The target was a DUF721 domain-containing protein.

Target sequence: MVPIQHFAGSVLAELVRRQPASKERTSFAWSLAVGPALARVTTVELDQGVLAVRAKDRRWIPEIERARDVVLQKMQQLLGRDEVKKIKTRH

Starting nanobody, numbered sequentially along its chain: EVQLVESGGGLVQPGGSLTLSCAASGFTISSYDTAWYRQAPGKKRELVAYITASGATIYMKSVKGRFTISRDNAKNSVYLQMNSLRAEDTAVYYCAAIDQARNIEYWGQGTLVTVSS

Predicted starting complex, target first:
Amino acid sequence: MVPIQHFAGSVLAELVRRQPASKERTSFAWSLAVGPALARVTTVELDQGVLAVRAKDRRWIPEIERARDVVLQKMQQLLGRDEVKKIKTRH
Amino acid sequence: EVQLVESGGGLVQPGGSLTLSCAASGFTISSYDTAWYRQAPGKKRELVAYITASGATIYMKSVKGRFTISRDNAKNSVYLQMNSLRAEDTAVYYCAAIDQARNIEYWGQGTLVTVSS
Repeated sequence: MVPIQHFAGSVLAELVRRQPASKERTSFAWSLAVGPALARVTTVELDQGVLAVRAKDRRWIPEIERARDVVLQKMQQLLGRDEVKKIKTRH
Repeated sequence: EVQLVESGGGLVQPGGSLTLSCAASGFTISSYDTAWYRQAPGKKRELVAYITASGATIYMKSVKGRFTISRDNAKNSVYLQMNSLRAEDTAVYYCAAIDQARNIEYWGQGTLVTVSS
């Protein structure tokens, strides 16, 4: 079994960007950006460049906020720099 | 030993259906993102469908609504349900498991799907 690290990353980002804007596209990008543990305990909505993140329990909010800048960068890479400007968290 | 083994390919008429299976051994498939890719002769390999470890899915435009990726954790397997098959779906289909933390992909050997009258 041979790893192909670069193939999936670039092809996946292109596939995501070519999708019409939708809640499904945003949720998929979020799942990639934060990994499965946080994705299972959060939901997201994107409106006018603001990604609203709702955690199932407020104890997850510090972990999300600690990762905020990294996650924002990943979301911008997946969806486009103009599509995501800031992240807001809530419970 | 880590293995992914695809099965379920074959010859099918346009409009028909096939289910591809990808059985994982040596690791737990539910801990990974997984995907189906395809490559037609003389063409670049393309991502068909992707399912994250948390269950989010995305599909290439030409297959959305016709193909469904799914995972059965009890069988340690990933599936691609292909409906309303068209000639342009003819390709070798590959299953992949993706370790996002390490930027590593593991691939199966492929299974051929031929859609022809």

All structures and binding outcomes described here were predicted by computation, and none was measured in an assay.

## Step 1: CDR2 and CDR3

Against the target, Tyr50→Lys + Ile58→Leu + Tyr106→Leu made for a far worse predicted binder than the starting design, which remained the running best. Binder Tyr50 had packed against target Leu12, Phe28 and Leu32. No reliable pose emerged, but placing a charge on that hydrophobic patch was a plausible cause.

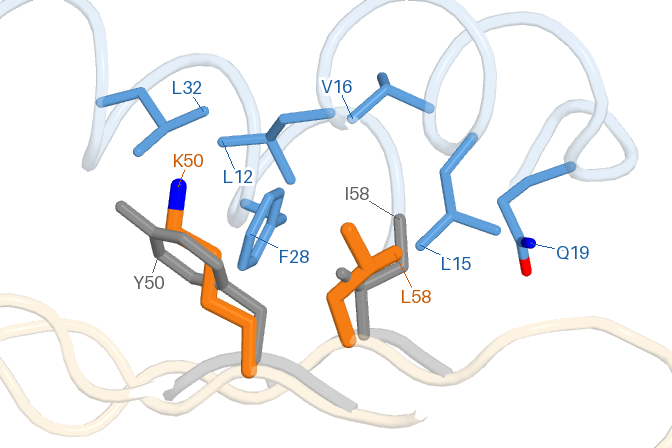
Tyr50→Lys and Ile58→Leu are laid onto the earlier pose, with old side chains gray, new ones orange and target residues, including Leu12, Val16 and Phe28, blue. Only one of the repeated predictions is pictured each time, with dashes for its possible hydrogen bonds; a bond that most other predictions lack is treated as absent in the text.

## Step 2: CDR2 and CDR3

As modelled, Ala56→Ile + Asn103→Glu was a large loss for binding and was discarded. Binder Ala56 had rested on target Phe28, and binder Asn103 on target Gln5. The variant could not be placed with confidence, so its contacts offered no explanation.

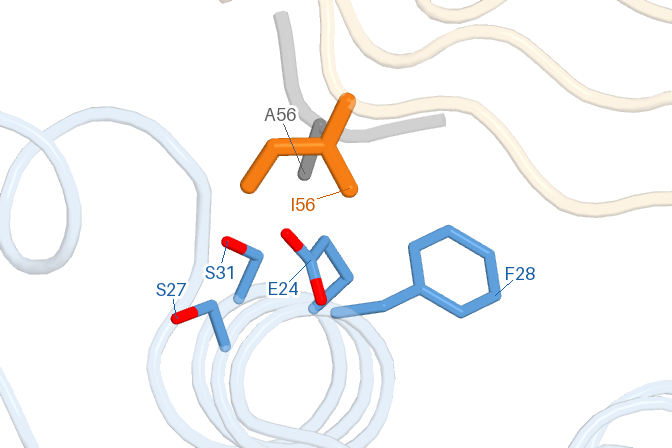
Ala56→Ile is shown beside target Glu24, Ser27, Phe28 and Ser31.

## Step 3: CDR1 and CDR2

The binder was modified through Ser31→Asp + Ser54→Val, and its predicted affinity rose, giving a new running best. Binder position 31, previously without a steady partner, formed a salt bridge with target Arg40. Binder position 54 exchanged a hydrogen bond to target Ser31 for packing on target Ala39 and Arg40.

Arginine has a charged tip on a hydrocarbon stalk, so an acid and a small hydrophobe may each have suited it. The pose also shifted, bringing binder Asp99 onto target Pro36 and binder Ala101 onto target Val34.

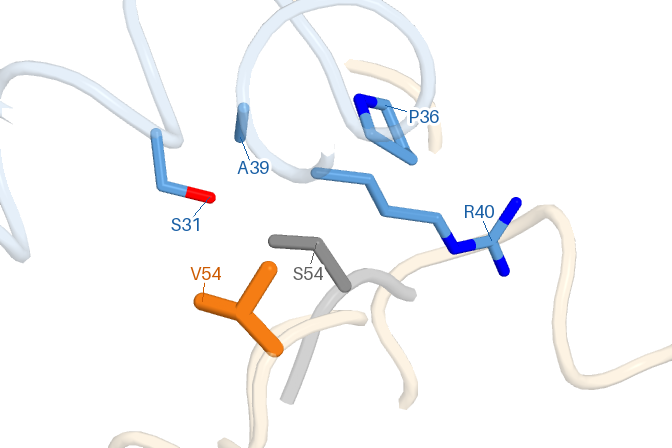
Ser54→Val is shown with target Ser31, Pro36, Ala39 and Arg40.

## Step 4: CDR2 and CDR3

Ala56→Phe + Arg102→Leu made for an essentially unchanged binder in the prediction and was not kept. Binder Phe56 retained target Phe28 and added Ser27. Unlike the arginine, binder Leu102 packed on target Phe7 and Gly9 and made a backbone hydrogen bond to Ala8. However, the pose moved and binder Asp99 and Ala101 lost their contacts, perhaps offsetting these gains.

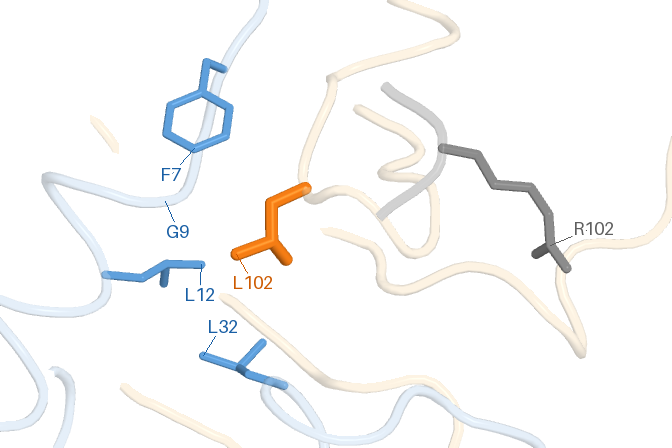
Arg102→Leu appears near target Phe7 and Gly9, with the old binder laid onto the new pose.

## Step 5: CDR1 and CDR2

Asp33→Tyr + Ala53→Val was a large computed loss for binding and was dropped. Binder Asp33 had grazed target Ser31, Leu32 and Pro36, while binder Ala53 sat against that proline. Both replacements were bulkier and may have crowded this surface, although no dependable pose was available to confirm it.

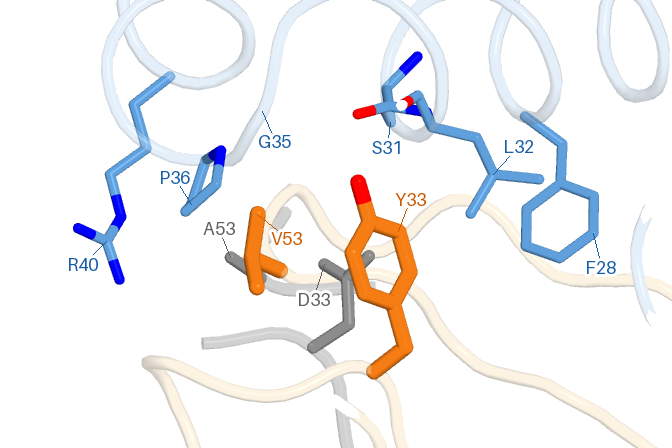
Asp33→Tyr and Ala53→Val are shown near target Ser31, Leu32 and Pro36.

## Step 6: CDR1 and CDR2

With Tyr32→Asp + Val54→Ile, expected affinity fell sharply, and the running best stood. Binder Tyr32 had only brushed target Pro36, and binder Val54 had lain against target Ala39 and Arg40. Without a trustworthy pose, the effects of the lost ring, the new charge and the larger hydrophobe remained unresolved.

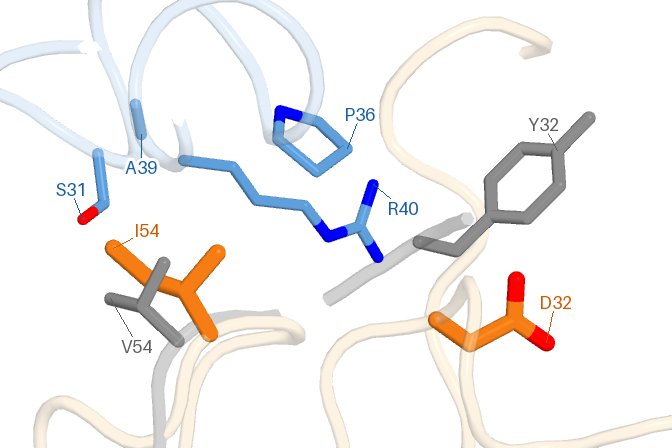
Tyr32→Asp and Val54→Ile appear with target Pro36, Ala39 and Arg40.

## Step 7: All three CDRs

Asp31→Thr + Val54→Thr + Asp99→Ser made for a worse predicted binder and was set aside. Binder Thr31 lost the salt bridge to target Arg40, and binder Ser30 lost its backbone hydrogen bond to the same residue. In the shifted pose, binder Thr54 touched target Pro36 and Arg40, while binder Ser99 lost the proline. A looser hold on the arginine was a likely, though unisolated, cause.

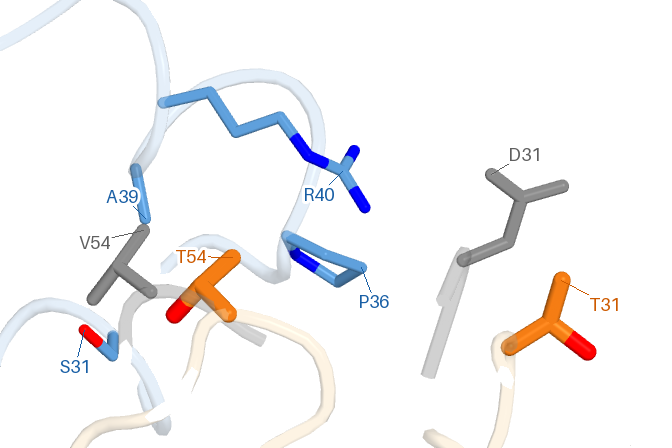
Asp31→Thr and Val54→Thr are shown beside target Pro36, Ala39 and Arg40.

## Step 8: CDR2 and CDR3

As modelled, Ala56→Leu + Gln100→Leu was a gain for binding and joined the running best. Binder Leu56 reached target Ser27 as well as Phe28. Binder Leu100 packed on target Leu32, as the glutamine had, but offered it a hydrocarbon in place of a polar amide. Either mutation may have buried nonpolar surface more effectively.

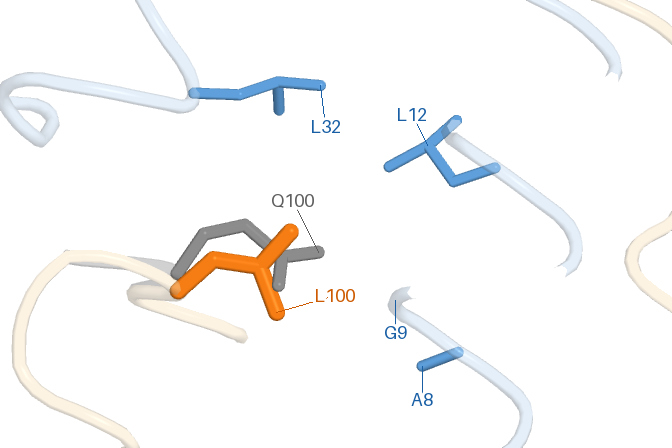
Gln100→Leu is shown with target Ala8, Gly9, Leu12 and Leu32.

## Step 9: CDR2 and CDR3

When the binder was altered through Ile58→Leu + Ala101→Glu, its predicted affinity fell, and the pair was rejected. Binder Leu58 preserved the isoleucine's contacts with target Leu15, Val16, Gln19 and Phe28. Binder Glu101 merely skimmed target Val34 and Gly35, where alanine had packed on the valine. A charge beside this nonpolar surface seemed the likelier liability.

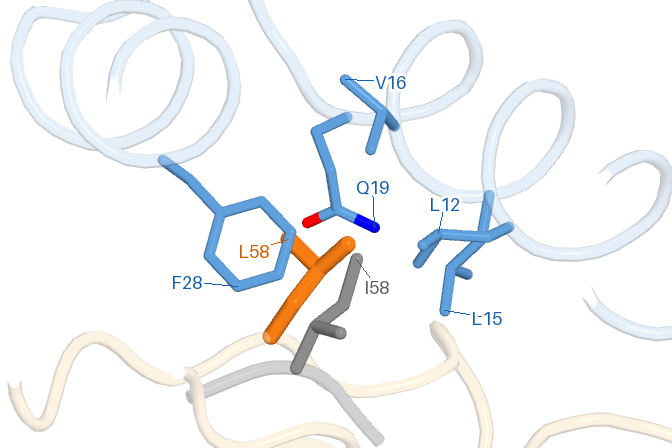
Ile58→Leu appears among target Leu15, Val16, Gln19 and Phe28.

## Step 10: All three CDRs

Thr34→Met + Ile58→Leu + Ala101→Ile made for a better predicted binder, and all three were carried forward. Binder Leu58 again kept the same partners, while binder Ile101 covered target Val34 and Gly35. The contrast with step 9 suggested that this spot preferred a hydrophobe to an acid. Binder position 34 had no steady target contact before or after, but an indirect contribution remained possible.

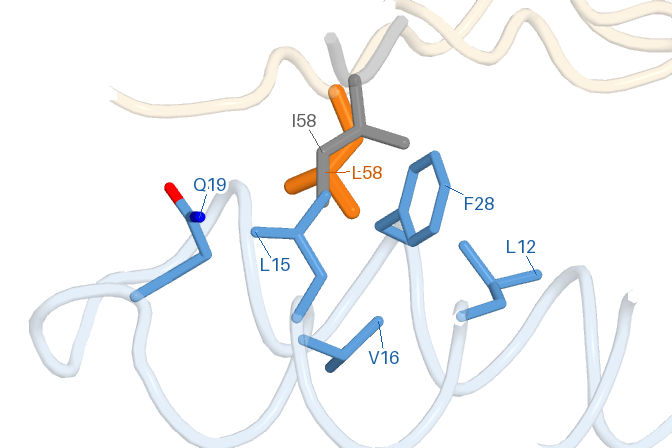
Ile58→Leu is shown with target Leu12, Leu15, Val16, Gln19 and Phe28.

## Step 11: CDR2 and CDR3

Leu58→Ala + Ile101→Glu + Asn103→Arg was a heavy loss for computed binding and was discarded. Binder Ala58 no longer reached target Val16 or Gln19, binder Glu101 scarcely met target Val34, and binder Arg103 lost target His6. Packing thinned at several sites together, so no single mutation could be blamed.

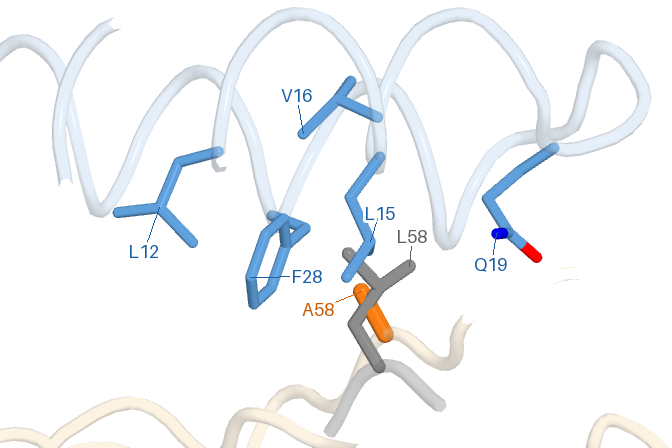
Leu58→Ala is shown beside target Leu15, Val16, Gln19 and Phe28.

## Step 12: CDR2 and CDR3

With Leu58→Ala + Leu100→Phe, predicted affinity dropped steeply, leaving the running best in place. Binder Ala58 again lost target Val16 and Gln19. Binder Phe100 touched target Leu12 as well as Leu32, but binder Ile98 and Trp107 parted from target Ala8 and Phe7, respectively. Together with step 11, this suggested that alanine was too short for binder position 58.

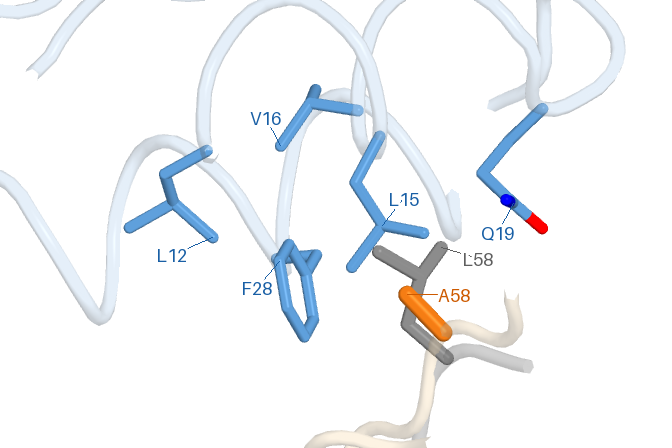
Leu58→Ala appears with target Leu12, Leu15, Val16, Gln19 and Phe28.

## Step 13: CDR2

Against the target, Thr52→Tyr + Val54→Asp made for a far worse modelled binder and was not retained. Binder Thr52 had rested on target Phe28 and Ser31. In a different pose, the tyrosine hydrogen-bonded to that serine's backbone and lay on target Leu32, Gly35 and Pro36. Binder Asp54 lost the valine's packing and formed no salt bridge with target Arg40, so adding an opposite charge had not ensured pairing.

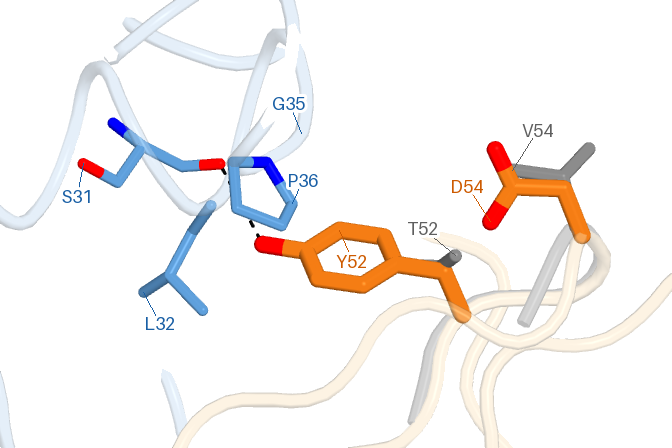
Thr52→Tyr and Val54→Asp appear near target Ser31, Leu32, Gly35 and Pro36, with the old binder laid onto the new pose.

## Step 14: CDR2 and CDR3

By prediction, Leu56→Tyr + Glu105→His was a large loss for binding and was dropped. Binder Glu105 had hydrogen-bonded to target His6 and the backbone of Ala8, whereas its replacement only grazed target Ile4. The pose shifted, and binder framework residues Tyr37 and Arg45 left target Phe7. Since binder Tyr56 kept its contacts and added target Ser31, the missing glutamate seemed the likelier cause.

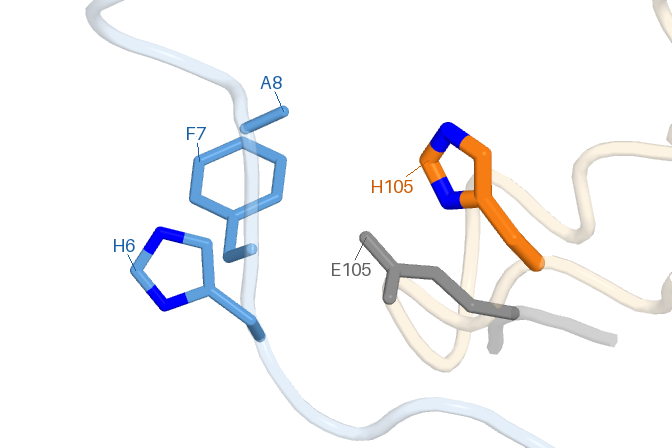
Glu105→His is shown beside target His6, Phe7 and Ala8.

## Step 15: CDR2 and CDR3

The binder was modified through Tyr50→Trp + Thr52→Leu + Asn103→Trp, and its expected affinity fell far below that of the running best. Binder Tyr50 and Thr52 had shared target Phe28, and binder Asn103 had touched target His6. Three larger side chains may have overfilled the interface, but the rejected variant yielded no reliable pose.

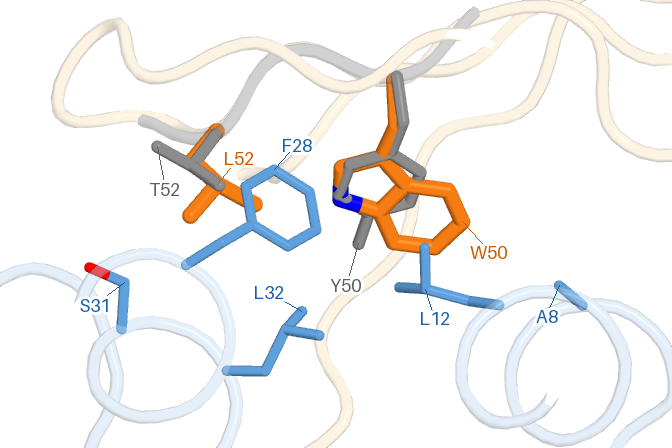
Tyr50→Trp and Thr52→Leu appear with target Leu12, Phe28, Ser31 and Leu32.

## Step 16: CDR2 and CDR3

Tyr50→Phe + Thr52→Ser + Glu105→Val made for a far worse predicted binder and was discarded. The first two mutations trimmed side chains that had packed on target Phe28. The third removed the carboxylate beside target His6 and Ala8, echoing step 14, although the pose was too uncertain to establish a cause.

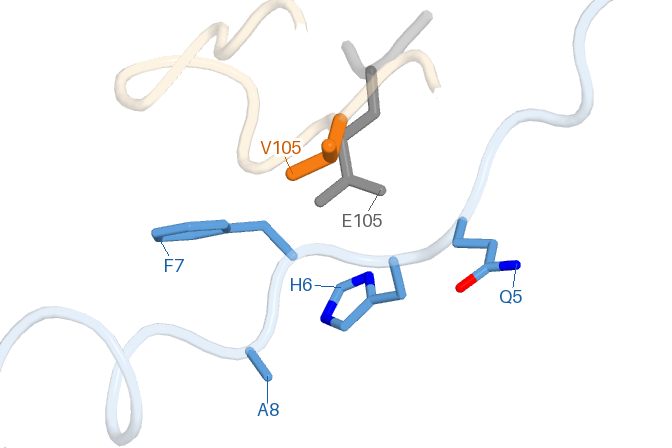
Glu105→Val is shown with target Gln5, His6, Phe7 and Ala8.

## What the predictions favored

The overall best came from step 10 and was predicted to bind far better than the start. It carried Ser31→Asp + Thr34→Met + Ser54→Val + Ala56→Leu + Ile58→Leu + Gln100→Leu + Ala101→Ile.

Final sequence: EVQLVESGGGLVQPGGSLTLSCAASGFTISDYDMAWYRQAPGKKRELVAYITAVGLTLYMKSVKGRFTISRDNAKNSVYLQMNSLRAEDTAVYYCAAIDLIRNIEYWGQGTLVTVSS

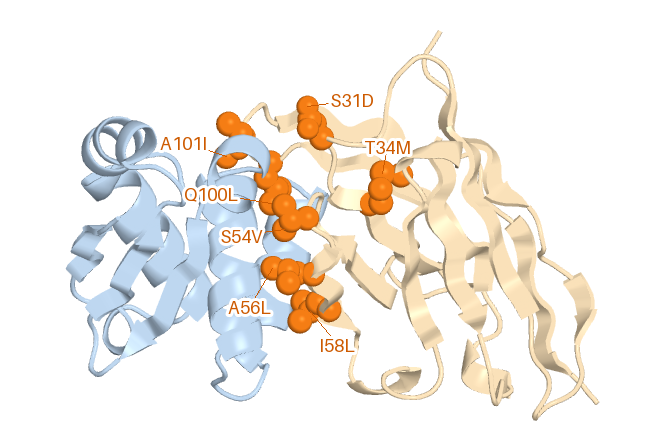
The whole final complex shows the target in pale blue, the binder in pale orange and the side chains that differ from the start as orange spheres.

The predictions favored a hydrophobic center against the target's helices. Binder Tyr50, Thr52, Leu56 and Leu58 surrounded target Phe28, with the last long enough to reach target Val16 and Gln19. Aliphatic side chains suited binder positions 100 and 101, over target Leu32 and Val34. In the binder's framework, Leu47 covered target Leu12 and Leu15, while binder Tyr37, Arg45 and Trp107 held target Phe7.

Polar anchors were favored on either side. One was an acid at binder position 31 facing target Arg40, with the compact binder Ala53 and Val54 nearby. The other was binder Glu105, hydrogen-bonded to target His6 and the Ala8 backbone.

Because mutations always came in groups, each preference remained an inference. On that basis, the predictions argued against a binder with charge at positions 50, 54 or 101, extra bulk at 33, 50, 52 or 53, alanine at 58, or loss of the acids at 31 and 105.